# Side-chain changes at a nanobody interface with an MPN domain-containing protein

## The starting design

The starting design is a 117-residue nanobody (VHH) modelled against an MPN domain-containing protein from Gracilibacillus. All structures and binding effects described here come from computation, and none has been measured in the laboratory.

Target sequence: MEKIITLPNNIYQTLIAEGERQLPYEACGLLAGFQQQVTSFWSLQNQVKSSSRFYVPKEIVTSTVEKIQNRKEQVLAIFHTHPSTKPVPSHFDLKHHPDDEVDMVILSHKYALPQIKWYQIRHNTYTTCKLVIIND

Starting nanobody sequence: QWQLVESGGGLVQAGGSLRLSCTASGFVSGISVMGWYRQTAGNEREWVAFIPYDGDAFYADSVKGRFTISRDNAKNTVYLQMNSLKPEDTAVYYCAARPEDAKGLSWGQGTPVTVSS

The two are predicted to dock like this:
Amino acid sequence: MEKIITLPNNIYQTLIAEGERQLPYEACGLLAGFQQQVTSFWSLQNQVKSSSRFYVPKEIVTSTVEKIQNRKEQVLAIFHTHPSTKPVPSHFDLKHHPDDEVDMVILSHKYALPQIKWYQIRHNTYTTCKLVIIND
Amino acid sequence: QWQLVESGGGLVQAGGSLRLSCTASGFVSGISVMGWYRQTAGNEREWVAFIPYDGDAFYADSVKGRFTISRDNAKNTVYLQMNSLKPEDTAVYYCAARPEDAKGLSWGQGTPVTVSS
Repeated sequence: MEKIITLPNNIYQTLIAEGERQLPYEACGLLAGFQQQVTSFWSLQNQVKSSSRFYVPKEIVTSTVEKIQNRKEQVLAIFHTHPSTKPVPSHFDLKHHPDDEVDMVILSHKYALPQIKWYQIRHNTYTTCKLVIIND
Repeated sequence: QWQLVESGGGLVQAGGSLRLSCTASGFVSGISVMGWYRQTAGNEREWVAFIPYDGDAFYADSVKGRFTISRDNAKNTVYLQMNSLKPEDTAVYYCAARPEDAKGLSWGQGTPVTVSS
């Protein structure tokens, strides 16, 4: 069964901009909302200057999740960028994804026109979800 | 208003070299990253190399060991030294840069490079 996620265009444009701001390094953050509807993006400062890795201390992640929950939202996905590769999870991405109940979103800058993919992660494997960009 | 101006493109035989340059002209604060994309016929514009203001350069796999990116921060200029050129390097090369206060990348007009066999 294909999962369908709605993403407001203004949030999509924010993801592109944050990814571009961090080039040539990976950007990361959390996408939050209700069920299958994204309502907010929460940028996290990647502690590693790397084009292929990201790391955020647990304390910062926990604090951000608390802010999301205080707004009565749910963490839907962990977002990161691939500055130079296709928007496909690497072996490292799958191995280090912390929670099967949270999805993975990858935005690629390999091409000038960015590509974004939304994945469900299960037992070190992934399934592509349908992503629909909606106007506000 | 400021702009990115590329130069150095042209026609070269396979195995040859070219040096591209790109200067940010007009009023610009610091530029956090500069780099190059290229567009081959029938394809999307693809990343080639980036160099941050302070830090190591990054390269696409297809050009590692052959291309070198460098920048002159005082002149707001980025260079791409292209050695051991191959016919598949034929493309329009676009300068890209992000000023410190900008939301994203700005683009030059492009400079064509043709590598004949």

Numbering is sequential along each chain and follows no antibody scheme. The nanobody's framework residues Y37, E44, R45, E46, W47 and W107 lie along the target loop from H109 to A112, with backbone hydrogen bonds and a salt bridge between binder E46 and target K110. V33 in CDR1 and F50, P52 and F58 in CDR2 gather around target P24, in another loop. From CDR3, R98 and L105 reach the end of a target helix at E20 and R21.

## CDR3 at the helix and CDR2 at the adjoining loop

Changing L to N at binder position 105 gives a large predicted loss against the starting design. L105, in CDR3, rests against target L23 and hydrogen bonds through its backbone to target E20. The mutant cannot be placed on the target with confidence, so its contacts are unknown. A polar amide may be a poor substitute for a hydrocarbon side chain here, and leucine stays.

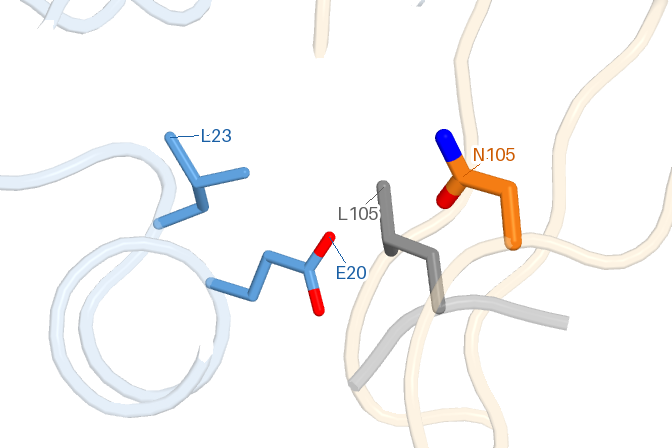
L to N at position 105 near target E20 and L23, with the old side chain in gray, the new one in orange and target residues in blue. In every panel, a dashed line is a polar contact in that particular model; some don't hold up in repeat predictions, and the text doesn't count them.

G to R at position 104, also in CDR3, brings a predicted gain. Glycine only grazes target E20, whereas arginine lies against target A17 and E20 and forms a salt bridge with the glutamate. Binder L105 also settles against E20. The long side chain probably helps both by covering the helix surface and by pairing with its negative charge. This mutant becomes the best design so far.

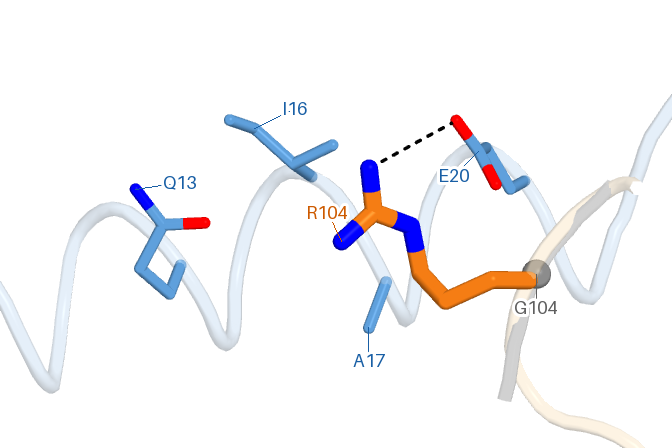
G to R at position 104, with target Q13, I16, A17 and E20.

In CDR2, P to A at position 52 yields a predicted gain and is carried forward alongside R104. Alanine touches target P24, as proline does, and the differences appear elsewhere: binder D56 gains a hydrogen bond to target Y25, and R104 reaches target I16. Removing the proline ring may let CDR2 adjust toward the tyrosine.

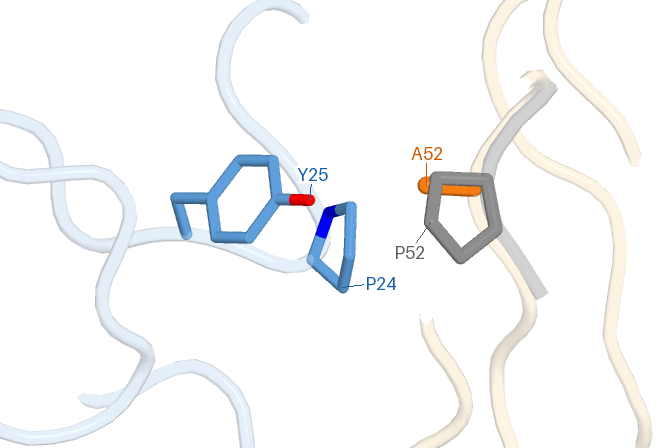
P to A at position 52, beside target P24 and Y25.

A large predicted loss follows from R to V at position 104. Valine still meets target E20, but it forms no salt bridge and does not reach target I16 or A17. Binder V33, Y37 and R98 also lose some packing, although binder E44 picks up target L113. A short, neutral side chain appears unable to do arginine's work on the helix, so R104 is retained.

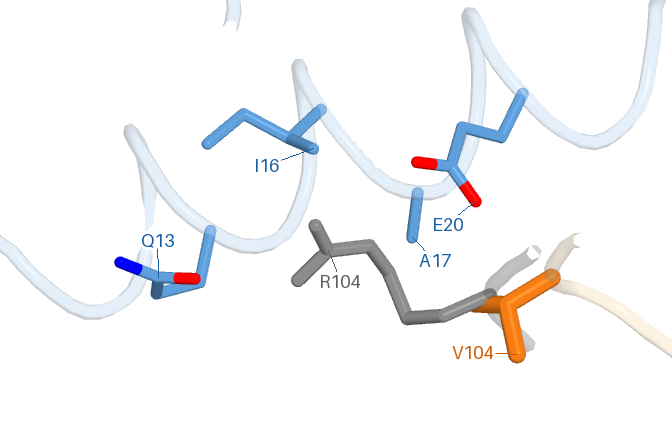
R to V at position 104, with target Q13, I16, A17 and E20.

With L to V at position 105, predicted binding is essentially unchanged. Valine preserves the backbone hydrogen bond and the packing at target E20, while its contact with target L23 lapses, as does that between binder R104 and target I16. The L23 contact therefore seems dispensable at this position, which suggests that asparagine's difficulty lies more in polarity than in reach. The best design so far keeps leucine.

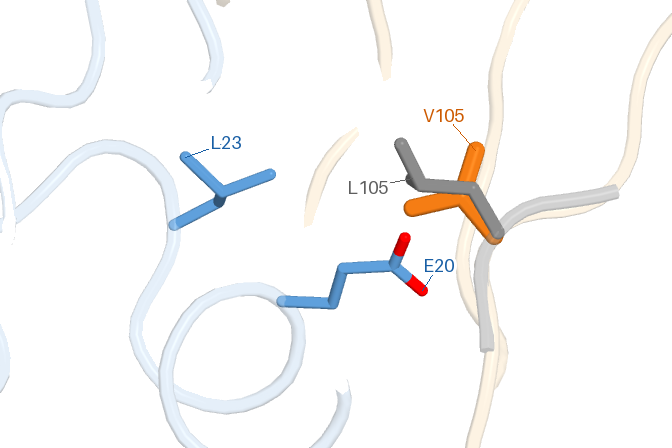
L to V at position 105, near target E20 and L23.

## CDR2 and the target loops

The mutant with A to L at position 52 shows a large predicted loss. Leucine touches target Y25 as well as P24, and binder R98 gains a hydrogen bond to the backbone of target L23. However, binder V33 parts from target L23 and P24, and binder Y37 from target Y111. The extra bulk plausibly shifts the nanobody at the expense of these contacts, and alanine remains.

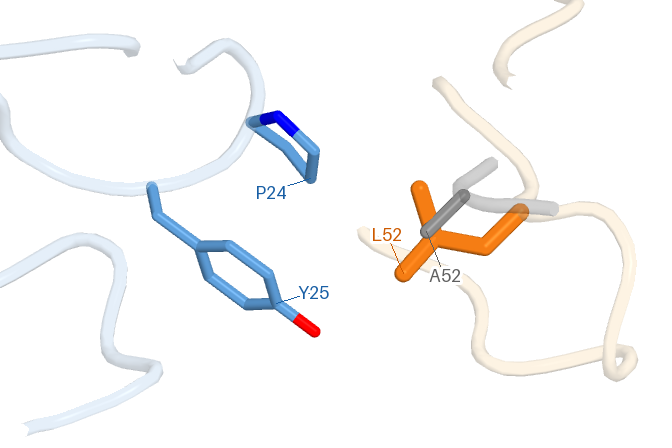
A to L at position 52, beside target P24 and Y25.

D to I at position 56 results in a predicted loss. The binder's aspartate hydrogen bonds to target Y25, while isoleucine has no polar side-chain group and makes only glancing contact with it. This position seems better served by a partner for the tyrosine's hydroxyl than by a hydrophobic surface. The change is not carried forward.

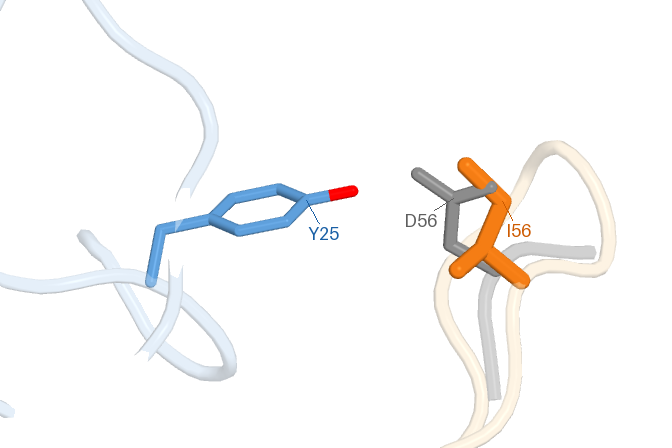
D to I at position 56, with target Y25.

Changing F to E at position 58 produces a predicted gain. The binder's phenylalanine lies against target P24, Y25 and S51, whereas glutamate sits against target S51 and S84 and hydrogen bonds to both. Nearby packing rearranges: binder W47 gains target L23, P24 and P83, while binder F50 loses L23 and P24 and binder V33 loses P24. A carboxylate suits serine hydroxyls, and the closer fit of W47 may also contribute. E58 joins the best design so far.

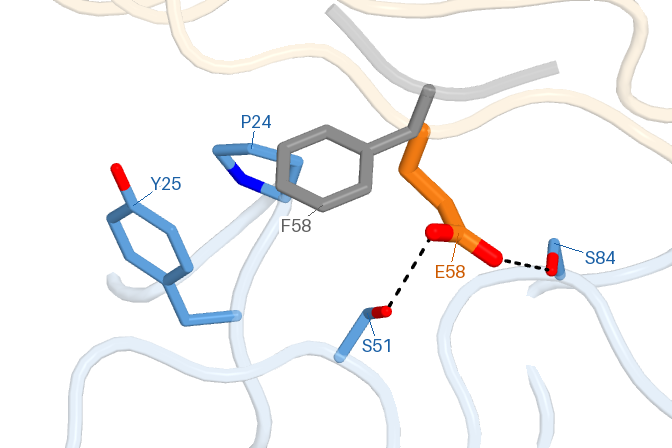
F to E at position 58, among target P24, Y25, S51 and S84.

For D to S at position 54, the outcome is a predicted gain. The binder's aspartate only skims target Y25 and K49, with no salt bridge to the lysine. Serine forms a hydrogen bond to Y25, so a small hydroxyl group apparently fits here better than an unpaired charge. Serine is carried forward with A52, E58 and R104.

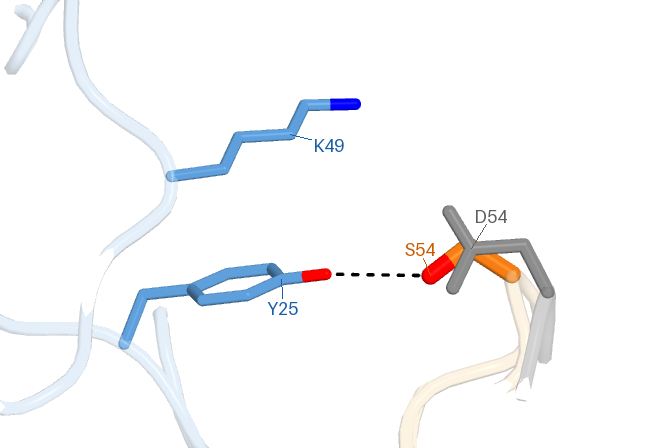
D to S at position 54, near target Y25 and K49.

Y to T at position 59 makes no appreciable difference to predicted binding. The binder's tyrosine has only marginal contact with target S84, and threonine has no lasting contact with the target. The position appears peripheral to the interface, and the best design so far retains Y59.

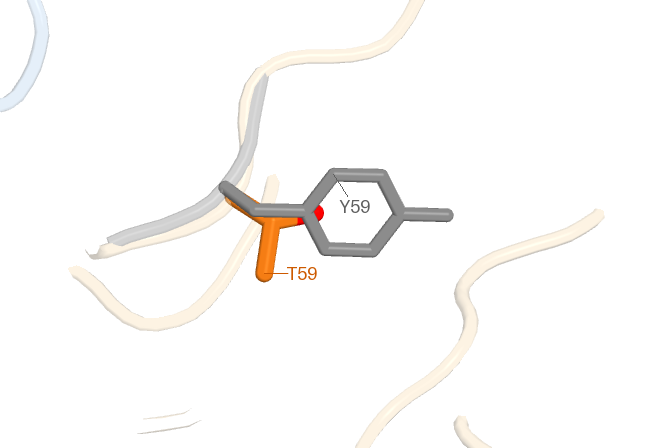
Y to T at position 59, with no target residue close enough to be drawn.

## The three CDRs across the interface

In CDR1, V to W at position 33 causes a large predicted loss. Tryptophan keeps valine's contact with target L23 and adds a hydrogen bond to the backbone of target E20. Binder F50 regains target L23 and P24, but W47 loses both, and binder E46 no longer packs against target K110. The large ring probably disturbs the seating of the framework by more than a new hydrogen bond can repay. Valine is kept.

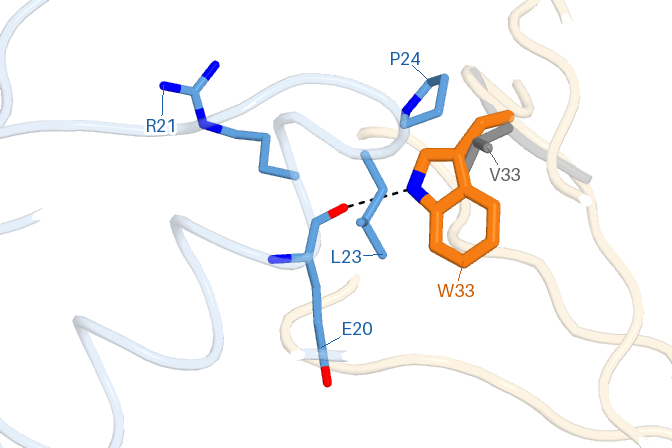
V to W at position 33, with target E20, R21, L23 and P24.

Predicted binding holds about level with S to A at position 32. Although this CDR1 residue neighbours V33, neither serine nor alanine is in sustained contact with the target, so the hydroxyl seems to matter little. Serine stays in the design.

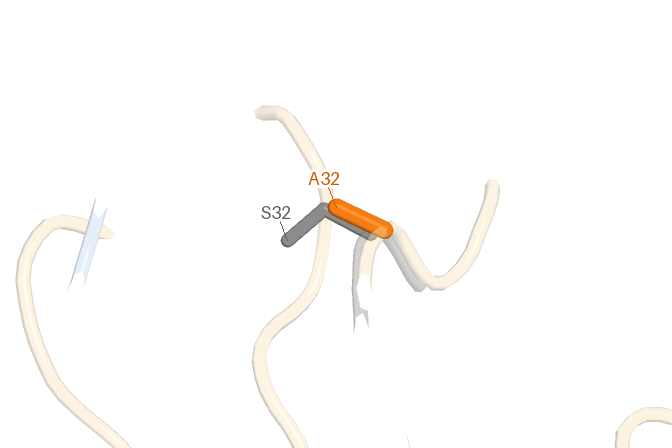
S to A at position 32, with no target residue near enough to be shown.

E to T at position 58 in CDR2 leads to a large predicted loss. The hydrogen bonds to target S51 and S84 disappear, and threonine merely brushes target P24 and S51. Binder W47 loses target L23 and P24, and binder E46 loses its packing against target K110, although binder F50 regains L23. Polarity alone appears insufficient, as threonine is uncharged and probably too short to span the serines. Glutamate is retained.

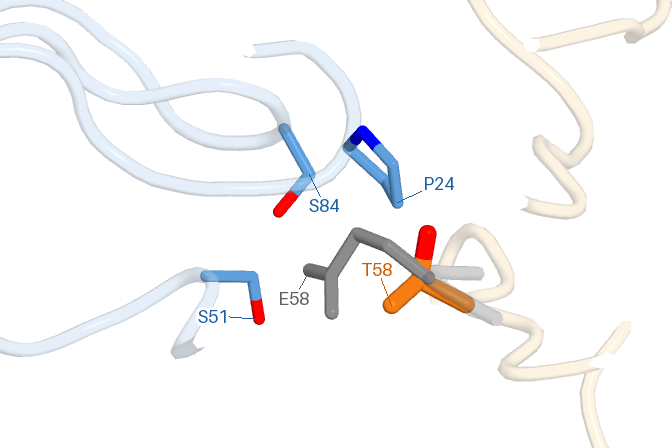
E to T at position 58, among target P24, S51 and S84.

In CDR3, R to K at position 104 gives a large predicted loss. Lysine conserves the positive charge but scarcely meets target E20, losing both the salt bridge and the packing on target A17. Binder W47 also loses contact with target H109. The helix seems to favor arginine's flat guanidinium group, which offers a broader surface and more ways to hydrogen bond, and R104 stays.

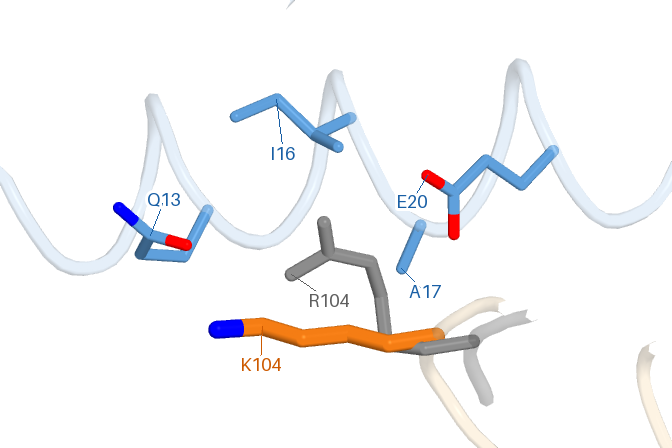
R to K at position 104, with target Q13, I16, A17 and E20.

L to W at position 105 incurs a large predicted loss and is not adopted. In the best design so far, leucine rests against target E20 and hydrogen bonds to it through the backbone. No reliable arrangement of the complex emerges for the mutant, so contacts cannot explain the result. The indole may be too large for the space beside the helix.

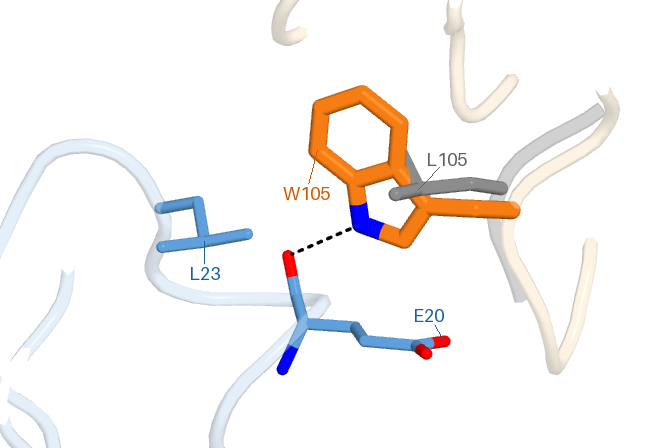
L to W at position 105, near target E20 and L23.

## The whole interface

The best design overall carries P to A at position 52, D to S at position 54, F to E at position 58 and G to R at position 104. It shows a large predicted gain over the starting design, and its interface is modelled with confidence.

Final nanobody sequence: QWQLVESGGGLVQAGGSLRLSCTASGFVSGISVMGWYRQTAGNEREWVAFIAYSGDAEYADSVKGRFTISRDNAKNTVYLQMNSLKPEDTAVYYCAARPEDAKRLSWGQGTPVTVSS

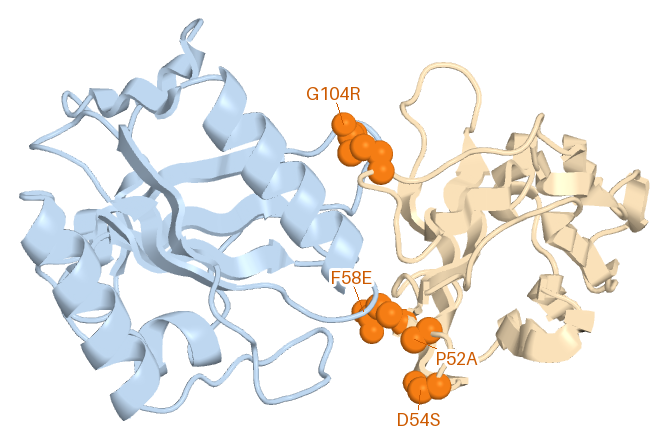
The whole final complex, with the target in pale blue, the binder in pale orange and the side chains that differ from the start as orange spheres.

The predictions favor a binder that engages the target helix and the nearby loops together. In the final model, framework residues Y37, E44, R45, E46, W47 and W107 hold the target loop from H109 to L113, and W47 also reaches target L23, P24, P83 and S84. Binder R98 hydrogen bonds to the backbone of target E20 and R21. None of these binder positions is varied, so their importance is inferred from contacts alone.

At the helix, the predictions favor arginine at binder position 104 to pair with target E20, and a moderate aliphatic side chain, leucine or valine, at 105. Near target L23 and P24 they favor compact residues, valine at 33 and alanine at 52. The polar parts of the loops call for hydrogen-bond partners: serine at 54 and aspartate at 56 for target Y25, and glutamate at 58 for target S51 and S84. Binder positions 32 and 59 tolerate the changes tried. On the same predictions, the choices to avoid are tryptophan at 33 or 105, leucine at 52, asparagine at 105, isoleucine at 56, threonine at 58, and valine or even lysine in place of arginine at 104.